The target is the dinitrogenase iron-molybdenum cofactor biosynthesis domain-containing protein from Desulfonauticaceae.

Target sequence: MTKVLIPILGKEVAPRFDLALEVFIVEFDSKWKVVSSKNVILPESSGEEMCSLILKENVDIVLTNGIEDEYYNYLKWKKVKVIDNVMDNIENALAFLIREERRYE

The binder is a nanobody, and this is the sequence it started from: DVQLVESGGGLVQPGGSLRLSCAASGDTFMLLSMGWYRQAPGKQRELVATITPEGTINYADSVKGRFTISRDNAKNTVYLQMNSLRPEDTAVYYCNAKGILGSSSGNEYWGQGTLVTVSS

Predicted structure:
Amino acid sequence: MTKVLIPILGKEVAPRFDLALEVFIVEFDSKWKVVSSKNVILPESSGEEMCSLILKENVDIVLTNGIEDEYYNYLKWKKVKVIDNVMDNIENALAFLIREERRYE
Amino acid sequence: DVQLVESGGGLVQPGGSLRLSCAASGDTFMLLSMGWYRQAPGKQRELVATITPEGTINYADSVKGRFTISRDNAKNTVYLQMNSLRPEDTAVYYCNAKGILGSSSGNEYWGQGTLVTVSS
Repeated sequence: MTKVLIPILGKEVAPRFDLALEVFIVEFDSKWKVVSSKNVILPESSGEEMCSLILKENVDIVLTNGIEDEYYNYLKWKKVKVIDNVMDNIENALAFLIREERRYE
Repeated sequence: DVQLVESGGGLVQPGGSLRLSCAASGDTFMLLSMGWYRQAPGKQRELVATITPEGTINYADSVKGRFTISRDNAKNTVYLQMNSLRPEDTAVYYCNAKGILGSSSGNEYWGQGTLVTVSS
């Protein structure tokens, strides 16, 4: 089971990790089939609140666009994989992730 | 982005069967909700069947028990097995794909359709 979180704005990856008010969380099985997904709305835009949600939800991988080094390094220290500078719609972002992850299995 | 191409339509007698196929381009198929819609002349397009990435299936009441939707993620293809066909099933059948966020927030794609004629 792999859990992925994406900060979103509409149907796209949000431009800024710390300014997003909504996230999409999707869980995959070992064959990368979708098991479940949900949207979560944050009460306020905050990089600290986003990091707290990521840890609370036991997220394995974050797909994001812009992220400040403070948050990037914190998540990495907490053993969360961060893929940044993703500028695309959600489906393309997830397809990219799946291709990259399969290369290392 | 995603292109959908239907096939398998044709002329069939009442009580007969047809299998429709819809092939999707690209590498996002496993993330899409797939569906079949149909439009008879002079009528509005109507839902026939849907299948989510998780495998949840929904049918219109008019086709329950006669039609079966399925998907094959390895082939990027969704199918509609149509049994016990009736003249009322005559329509152009359209493949539809919706992004993982759904139609209100996500991407939506349509095929060009395939004609099914049920006639004695």

Both the structures and the binding outcomes below are computed, with binding judged from modelled interfaces rather than measured at a bench. Residues are numbered straight along each chain, not by an antibody scheme.

## Round 1: L to R at position 31

L31 sits in CDR1, the binder's first recognition loop. In the parent sequence it nestled against F28, E91 and L94 of the target, a mostly greasy spot with one acid at its edge. The swap put a long, positively charged arginine there.

If you make L31R in this binder, predicted binding to the target goes down, and by a large margin. The parent sequence stayed as it was. The model could no longer place R31 against the target with any confidence. A likely reason is that a charged side chain is poorly suited to the company of F28 and L94, even with E91 close by.

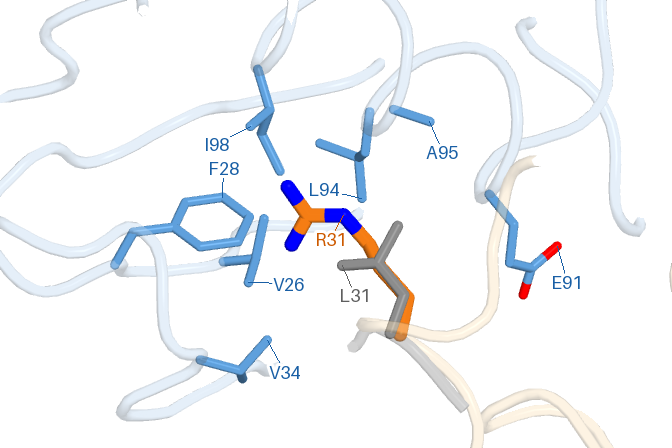
L31R in close-up, laid onto the earlier design's pose, with the old side chain in gray, the new one in orange and target residues V26, F28, V34, E91, L94, A95 and I98 in blue. In every panel, a dashed line is a polar contact in that particular model; some don't hold up in repeat predictions, and the text doesn't count them.

## Round 2: P to L at position 53

P53 is in CDR2, the second loop, where it rested on V34 of the target. Leucine is also greasy, but more flexible.

Predicted binding of the target by this binder after P53L deteriorated, a plain loss, so P53 was kept. L53 still sat against V34, and the binder's T28 even picked up a contact with the target's N92. The contacts don't explain the drop.

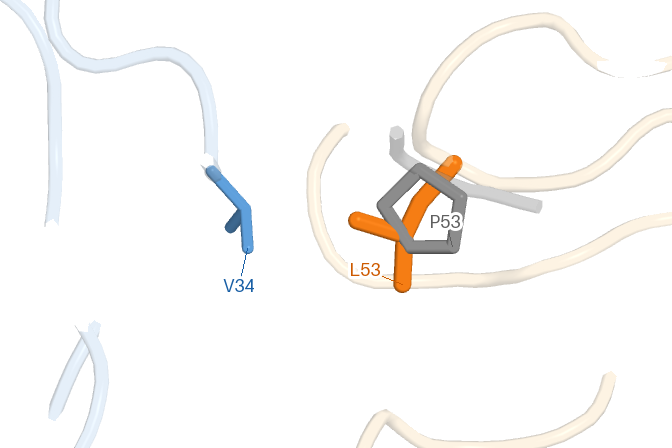
P53L in close-up, with V34 of the target.

## Round 3: L to K at position 31

This round returned to L31 and its neighbors F28, E91 and L94, this time bringing in lysine, which is positively charged like arginine but has a slimmer tip.

With L31K, predicted binding weakened severely, and the parent sequence was again left unchanged. K31 had no reliable placement on the target either. Since two different positive side chains had now met the same fate, charge itself probably fits badly among these greasy neighbors.

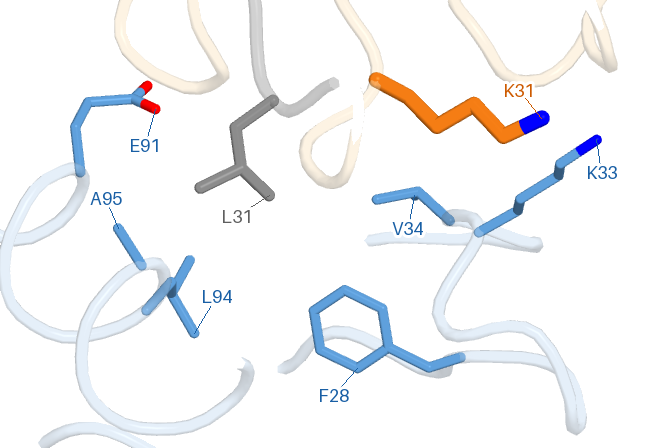
L31K in close-up, with target residues F28, K33, V34, E91, L94 and A95.

## Round 4: L to K at position 32, with E to D at position 54

Two swaps came together here. L32, in CDR1, made only light contact with the target's E91. E54, in CDR2, lay against V34 and V35. Lysine brought a positive charge to position 32, while aspartate kept the negative charge at 54 on a shorter side chain.

The predicted change in binding for L32K with E54D was a decrease, plain in size, and neither swap was carried forward. K32 did form a salt bridge with E91, but D54 kept only its V35 contact, and the binder's N107 lost its hydrogen bond to E91. The new salt bridge was apparently not enough to offset the rest, though this pair can't say which swap cost more.

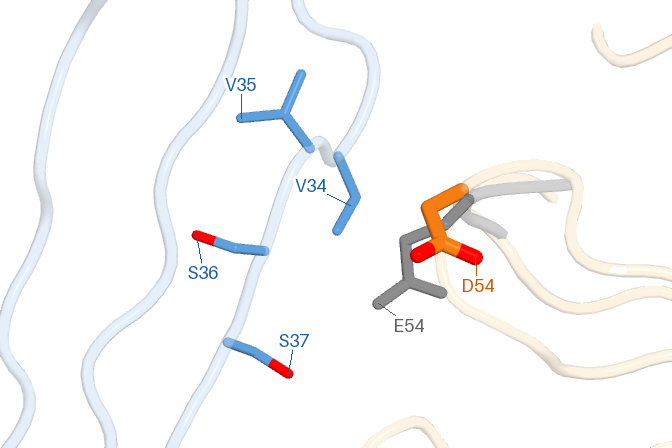
E54D in close-up, with target residues V34, V35, S36 and S37.

## Round 5: D to G at position 27

D27, in CDR1, formed a salt bridge with R99 on one of the target's helices. Glycine has no side chain to offer in its place.

The predicted consequence of D27G was much weaker binding, and D27 stayed in the parent sequence. G27 held no steady contact with the target. The binder's T28, L31 and I100 all lost their contacts with E91, while L31 gained one with I98. Losing the negative charge that paired with R99 is the likely root of the trouble.

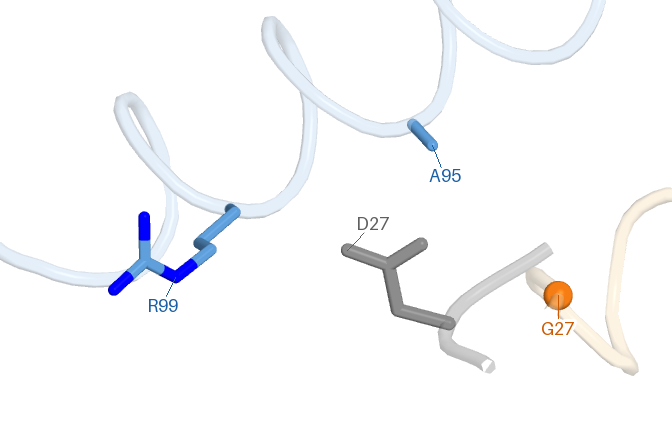
D27G in close-up, with target residues A95 and R99.

## Round 6: G to L at position 99, with I to L at position 100

Both positions are in CDR3, the third loop. G99 only brushed E91. I100 did more, lying against F24 and E91 and making a hydrogen bond to E91 through its own backbone. The swaps put leucine at both.

After G99L and I100L, the binder was predicted to show a large loss in affinity relative to the running best, so neither was kept. Neither leucine could be placed confidently. Leucine and isoleucine are close in size and greasiness, so the added bulk at 99 is the more obvious suspect, but the pair alone can't settle it.

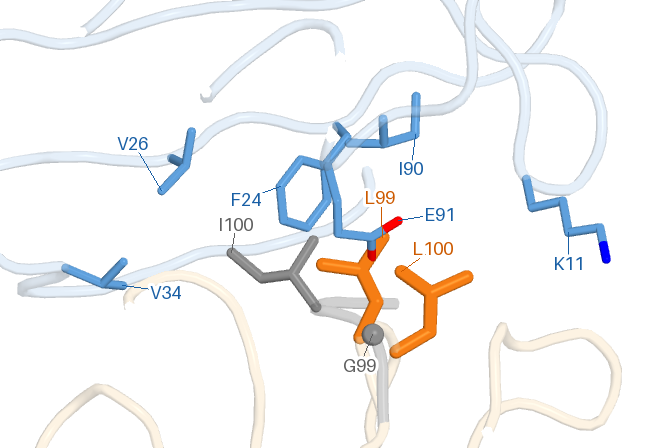
I100L and G99L in close-up, laid onto the earlier design's pose, with target residues K11, F24, V26, V34, I90 and E91.

## Round 7: L to D at position 101

L101, also in CDR3, had a wide set of contacts in the parent sequence: I8, K11, F24 and I90. Aspartate is shorter and negatively charged.

If you make L101D in this binder, predicted binding to the target stays put. With no gain to carry forward, L101 remained. That is surprising from the contacts, because D101 only grazed F24 and the binder's N107 lost its hydrogen bond to E91. One possibility is that a polar side chain suits this spot, which includes the charged K11, better than the lost packing suggests.

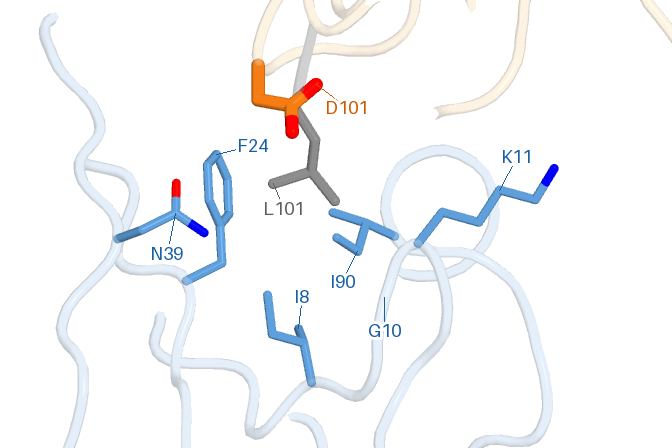
L101D in close-up, with target residues I8, G10, K11, F24, N39 and I90.

## Round 8: T to A at position 28

T28, in CDR1, lay against E91. Alanine is smaller and has lost threonine's hydroxyl group.

Predicted binding of the target by this binder after T28A deteriorated plainly, and T28 was retained. A28 made only a faint contact with A95, and the binder's L31 and I100 both let go of E91. The smaller side chain probably left this patch less well filled.

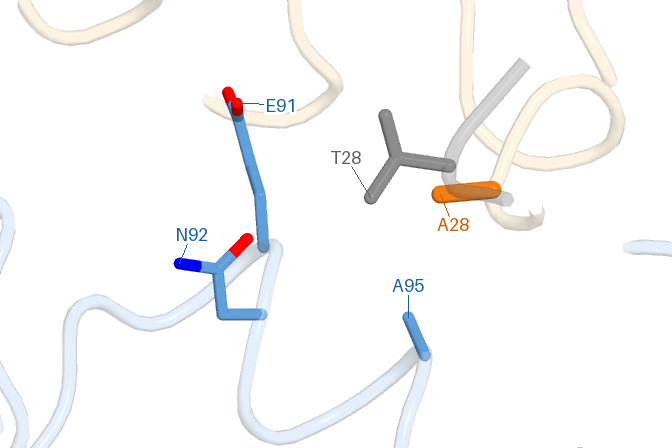
T28A in close-up, with target residues E91, N92 and A95.

## Round 9: T to K at position 56, with G to K at position 102

T56, in CDR2, and G102, in CDR3, had no steady contact with the target. Both became lysine, adding two positive charges to the binder.

With T56K and G102K, predicted binding improved clearly, and both lysines joined the parent sequence. K56 still had no steady contact, and K102 just reached S37. Contacts this thin don't account for the gain, and the two swaps weren't separated.

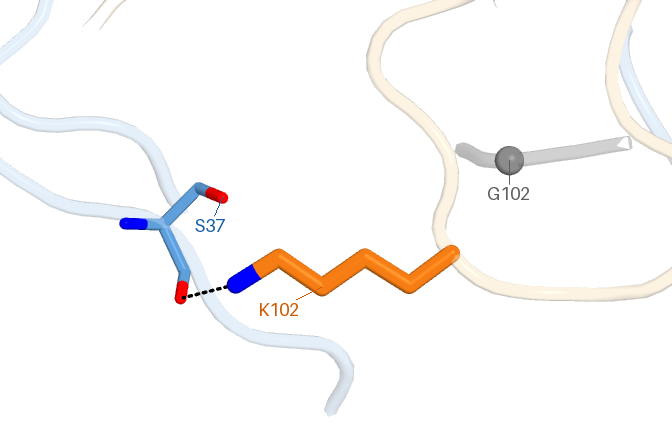
G102K in close-up, with S37 of the target.

## Round 10: S to T at position 105

S105, in CDR3, lightly touched G10 and K11 in a target loop. Threonine keeps the hydroxyl and adds a methyl group.

The predicted change in binding for S105T was none to speak of, and serine stayed. T105 made the same light contacts with G10 and K11, as might be expected from so small a change.

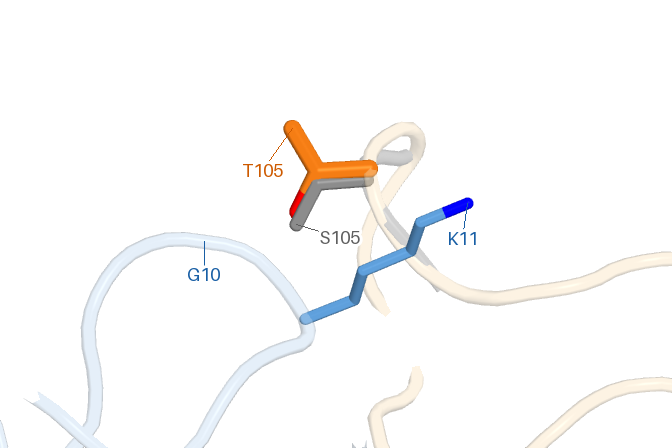
S105T in close-up, with target residues G10 and K11.

## Round 11: L to V at position 32

L32 was back under test, with its slight contact with E91. Valine is equally greasy but shorter.

The predicted consequence of L32V was weakened binding, a plain loss, and L32 was kept. V32 touched E91 just as lightly as leucine had, so the contacts with the target don't explain the result.

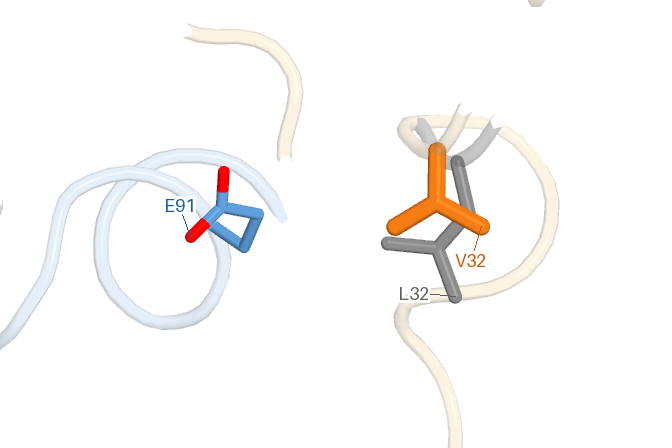
L32V in close-up, with E91 of the target.

## Round 12: G to Y at position 99

G99, which barely met E91, was now swapped by itself, for the large aromatic tyrosine.

After G99Y, the binder was predicted to show a steep loss in affinity relative to the running best, and the glycine remained. Y99 had no dependable placement. With leucine and now tyrosine both faring badly, there is probably little room for a side chain here.

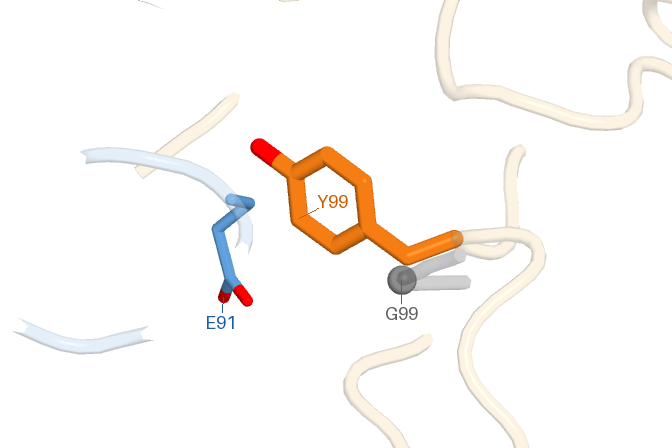
G99Y in close-up, with E91 of the target.

## Round 13: E to D at position 54

The E54 swap returned without a partner. Glutamate lay against V34 and V35, and aspartate carries the same charge on a shorter side chain.

If you make E54D in this binder, predicted binding to the target goes down, plainly though not drastically. E54 therefore stayed. D54 made only loose contact with K33, V34 and V35. As the charge was unchanged, the lost length is the likely cause.

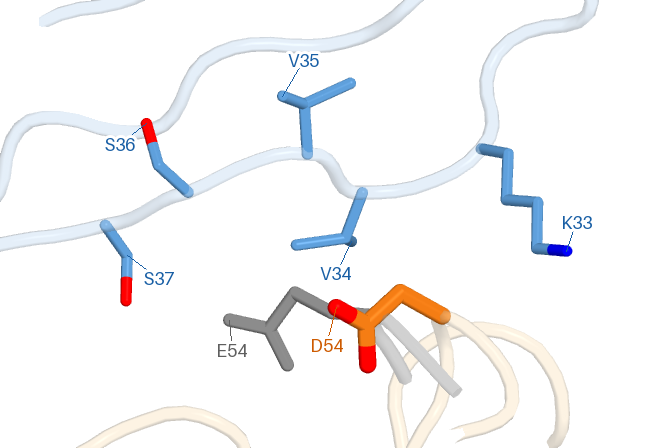
E54D in close-up, with target residues K33, V34, V35, S36 and S37.

## Round 14: D to K at position 27, with S to F at position 105

D27 still held its salt bridge with R99, and S105 still lightly touched G10 and K11. Lysine reversed the charge at 27, and phenylalanine put a bulky aromatic ring at 105.

Predicted binding of the target by this binder after D27K and S105F deteriorated badly, and both swaps were dropped. F105 settled against G10, but K27 only skimmed A95 and R99. Two positive charges repel, so K27 facing R99 is a probable contributor, though the share owed to F105 is unknown.

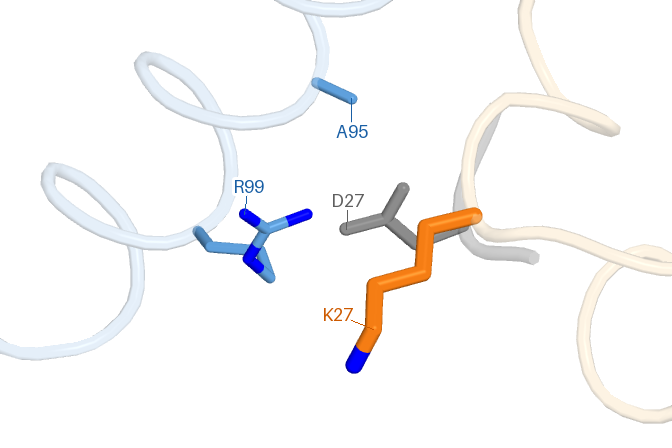
D27K in close-up, with target residues A95 and R99.

## Round 15: L to Q at position 101

L101 still lay against I8, K11, F24 and I90. Glutamine is similar in length, but polar and uncharged.

With L101Q, predicted binding improved clearly, and Q101 entered the parent sequence. Its side chain formed hydrogen bonds to N39 and to the backbone of G10, while keeping contact with F24 and I90. The likely advantage is that glutamine can hydrogen-bond where leucine can't, and is still long enough to pack.

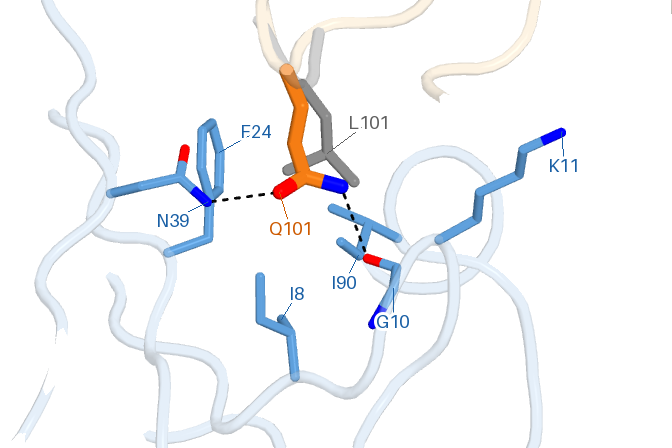
L101Q in close-up, with target residues I8, G10, K11, F24, N39 and I90.

## Round 16: G to D at position 55

G55, in CDR2, had no steady contact with the target. Aspartate gave the position a negatively charged side chain.

The predicted change in binding for G55D was an increase, a clear one, and D55 was carried forward. It formed a salt bridge with the target's K33, and the neighboring P53 gained a hydrogen bond to K33 through its backbone. Opposite charges attract, which probably explains much of the gain.

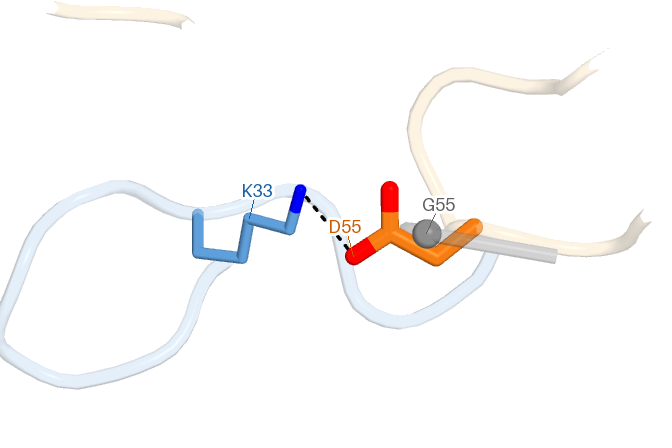
G55D in close-up, with K33 of the target.

## The final design

The best design overall carries T56K, G102K, L101Q and G55D, and its predicted binding is far better than that of the starting sequence: DVQLVESGGGLVQPGGSLRLSCAASGDTFMLLSMGWYRQAPGKQRELVATITPEDKINYADSVKGRFTISRDNAKNTVYLQMNSLRPEDTAVYYCNAKGIQKSSSGNEYWGQGTLVTVSS

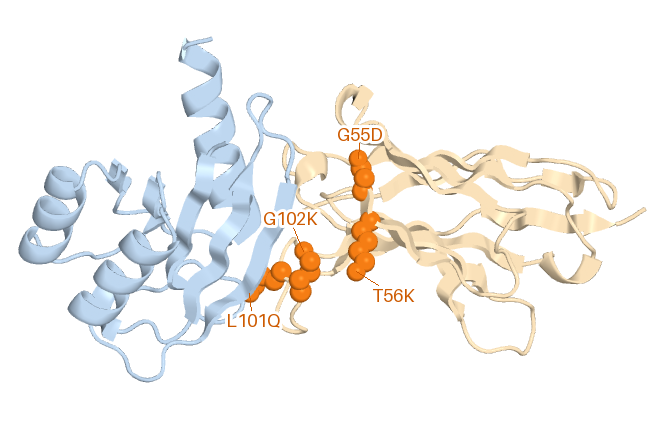
The whole final complex, with the target in pale blue, the binder in pale orange and the side chains that differ from the start shown as orange spheres.

## What this target wants from a binder

The predictions favor a CDR1 with a negative charge at position 27 to pair with R99, and a greasy side chain at 31 to sit among F28, L94 and A95. Lysine and arginine at 31 both did badly. Threonine is favored over alanine at 28, and leucine over valine at 32, although the contacts don't show why at 32.

In CDR2, proline is favored over leucine at 53, and glutamate over the shorter aspartate at 54. Next door, aspartate at 55 suits K33 well.

In CDR3, position 99 is best left as glycine, since bulk there was costly. I100 packs against F24, E91 and L94 in the final model, but it was never tested by itself. Position 101 favors glutamine, which can both pack and hydrogen-bond. Position 105 tolerated threonine, while phenylalanine was tried only alongside a damaging change at 27. The lysines at 56 and 102 are favored as a pair. K102 hydrogen-bonds to S37 in the final model, but how much each lysine contributes remains open.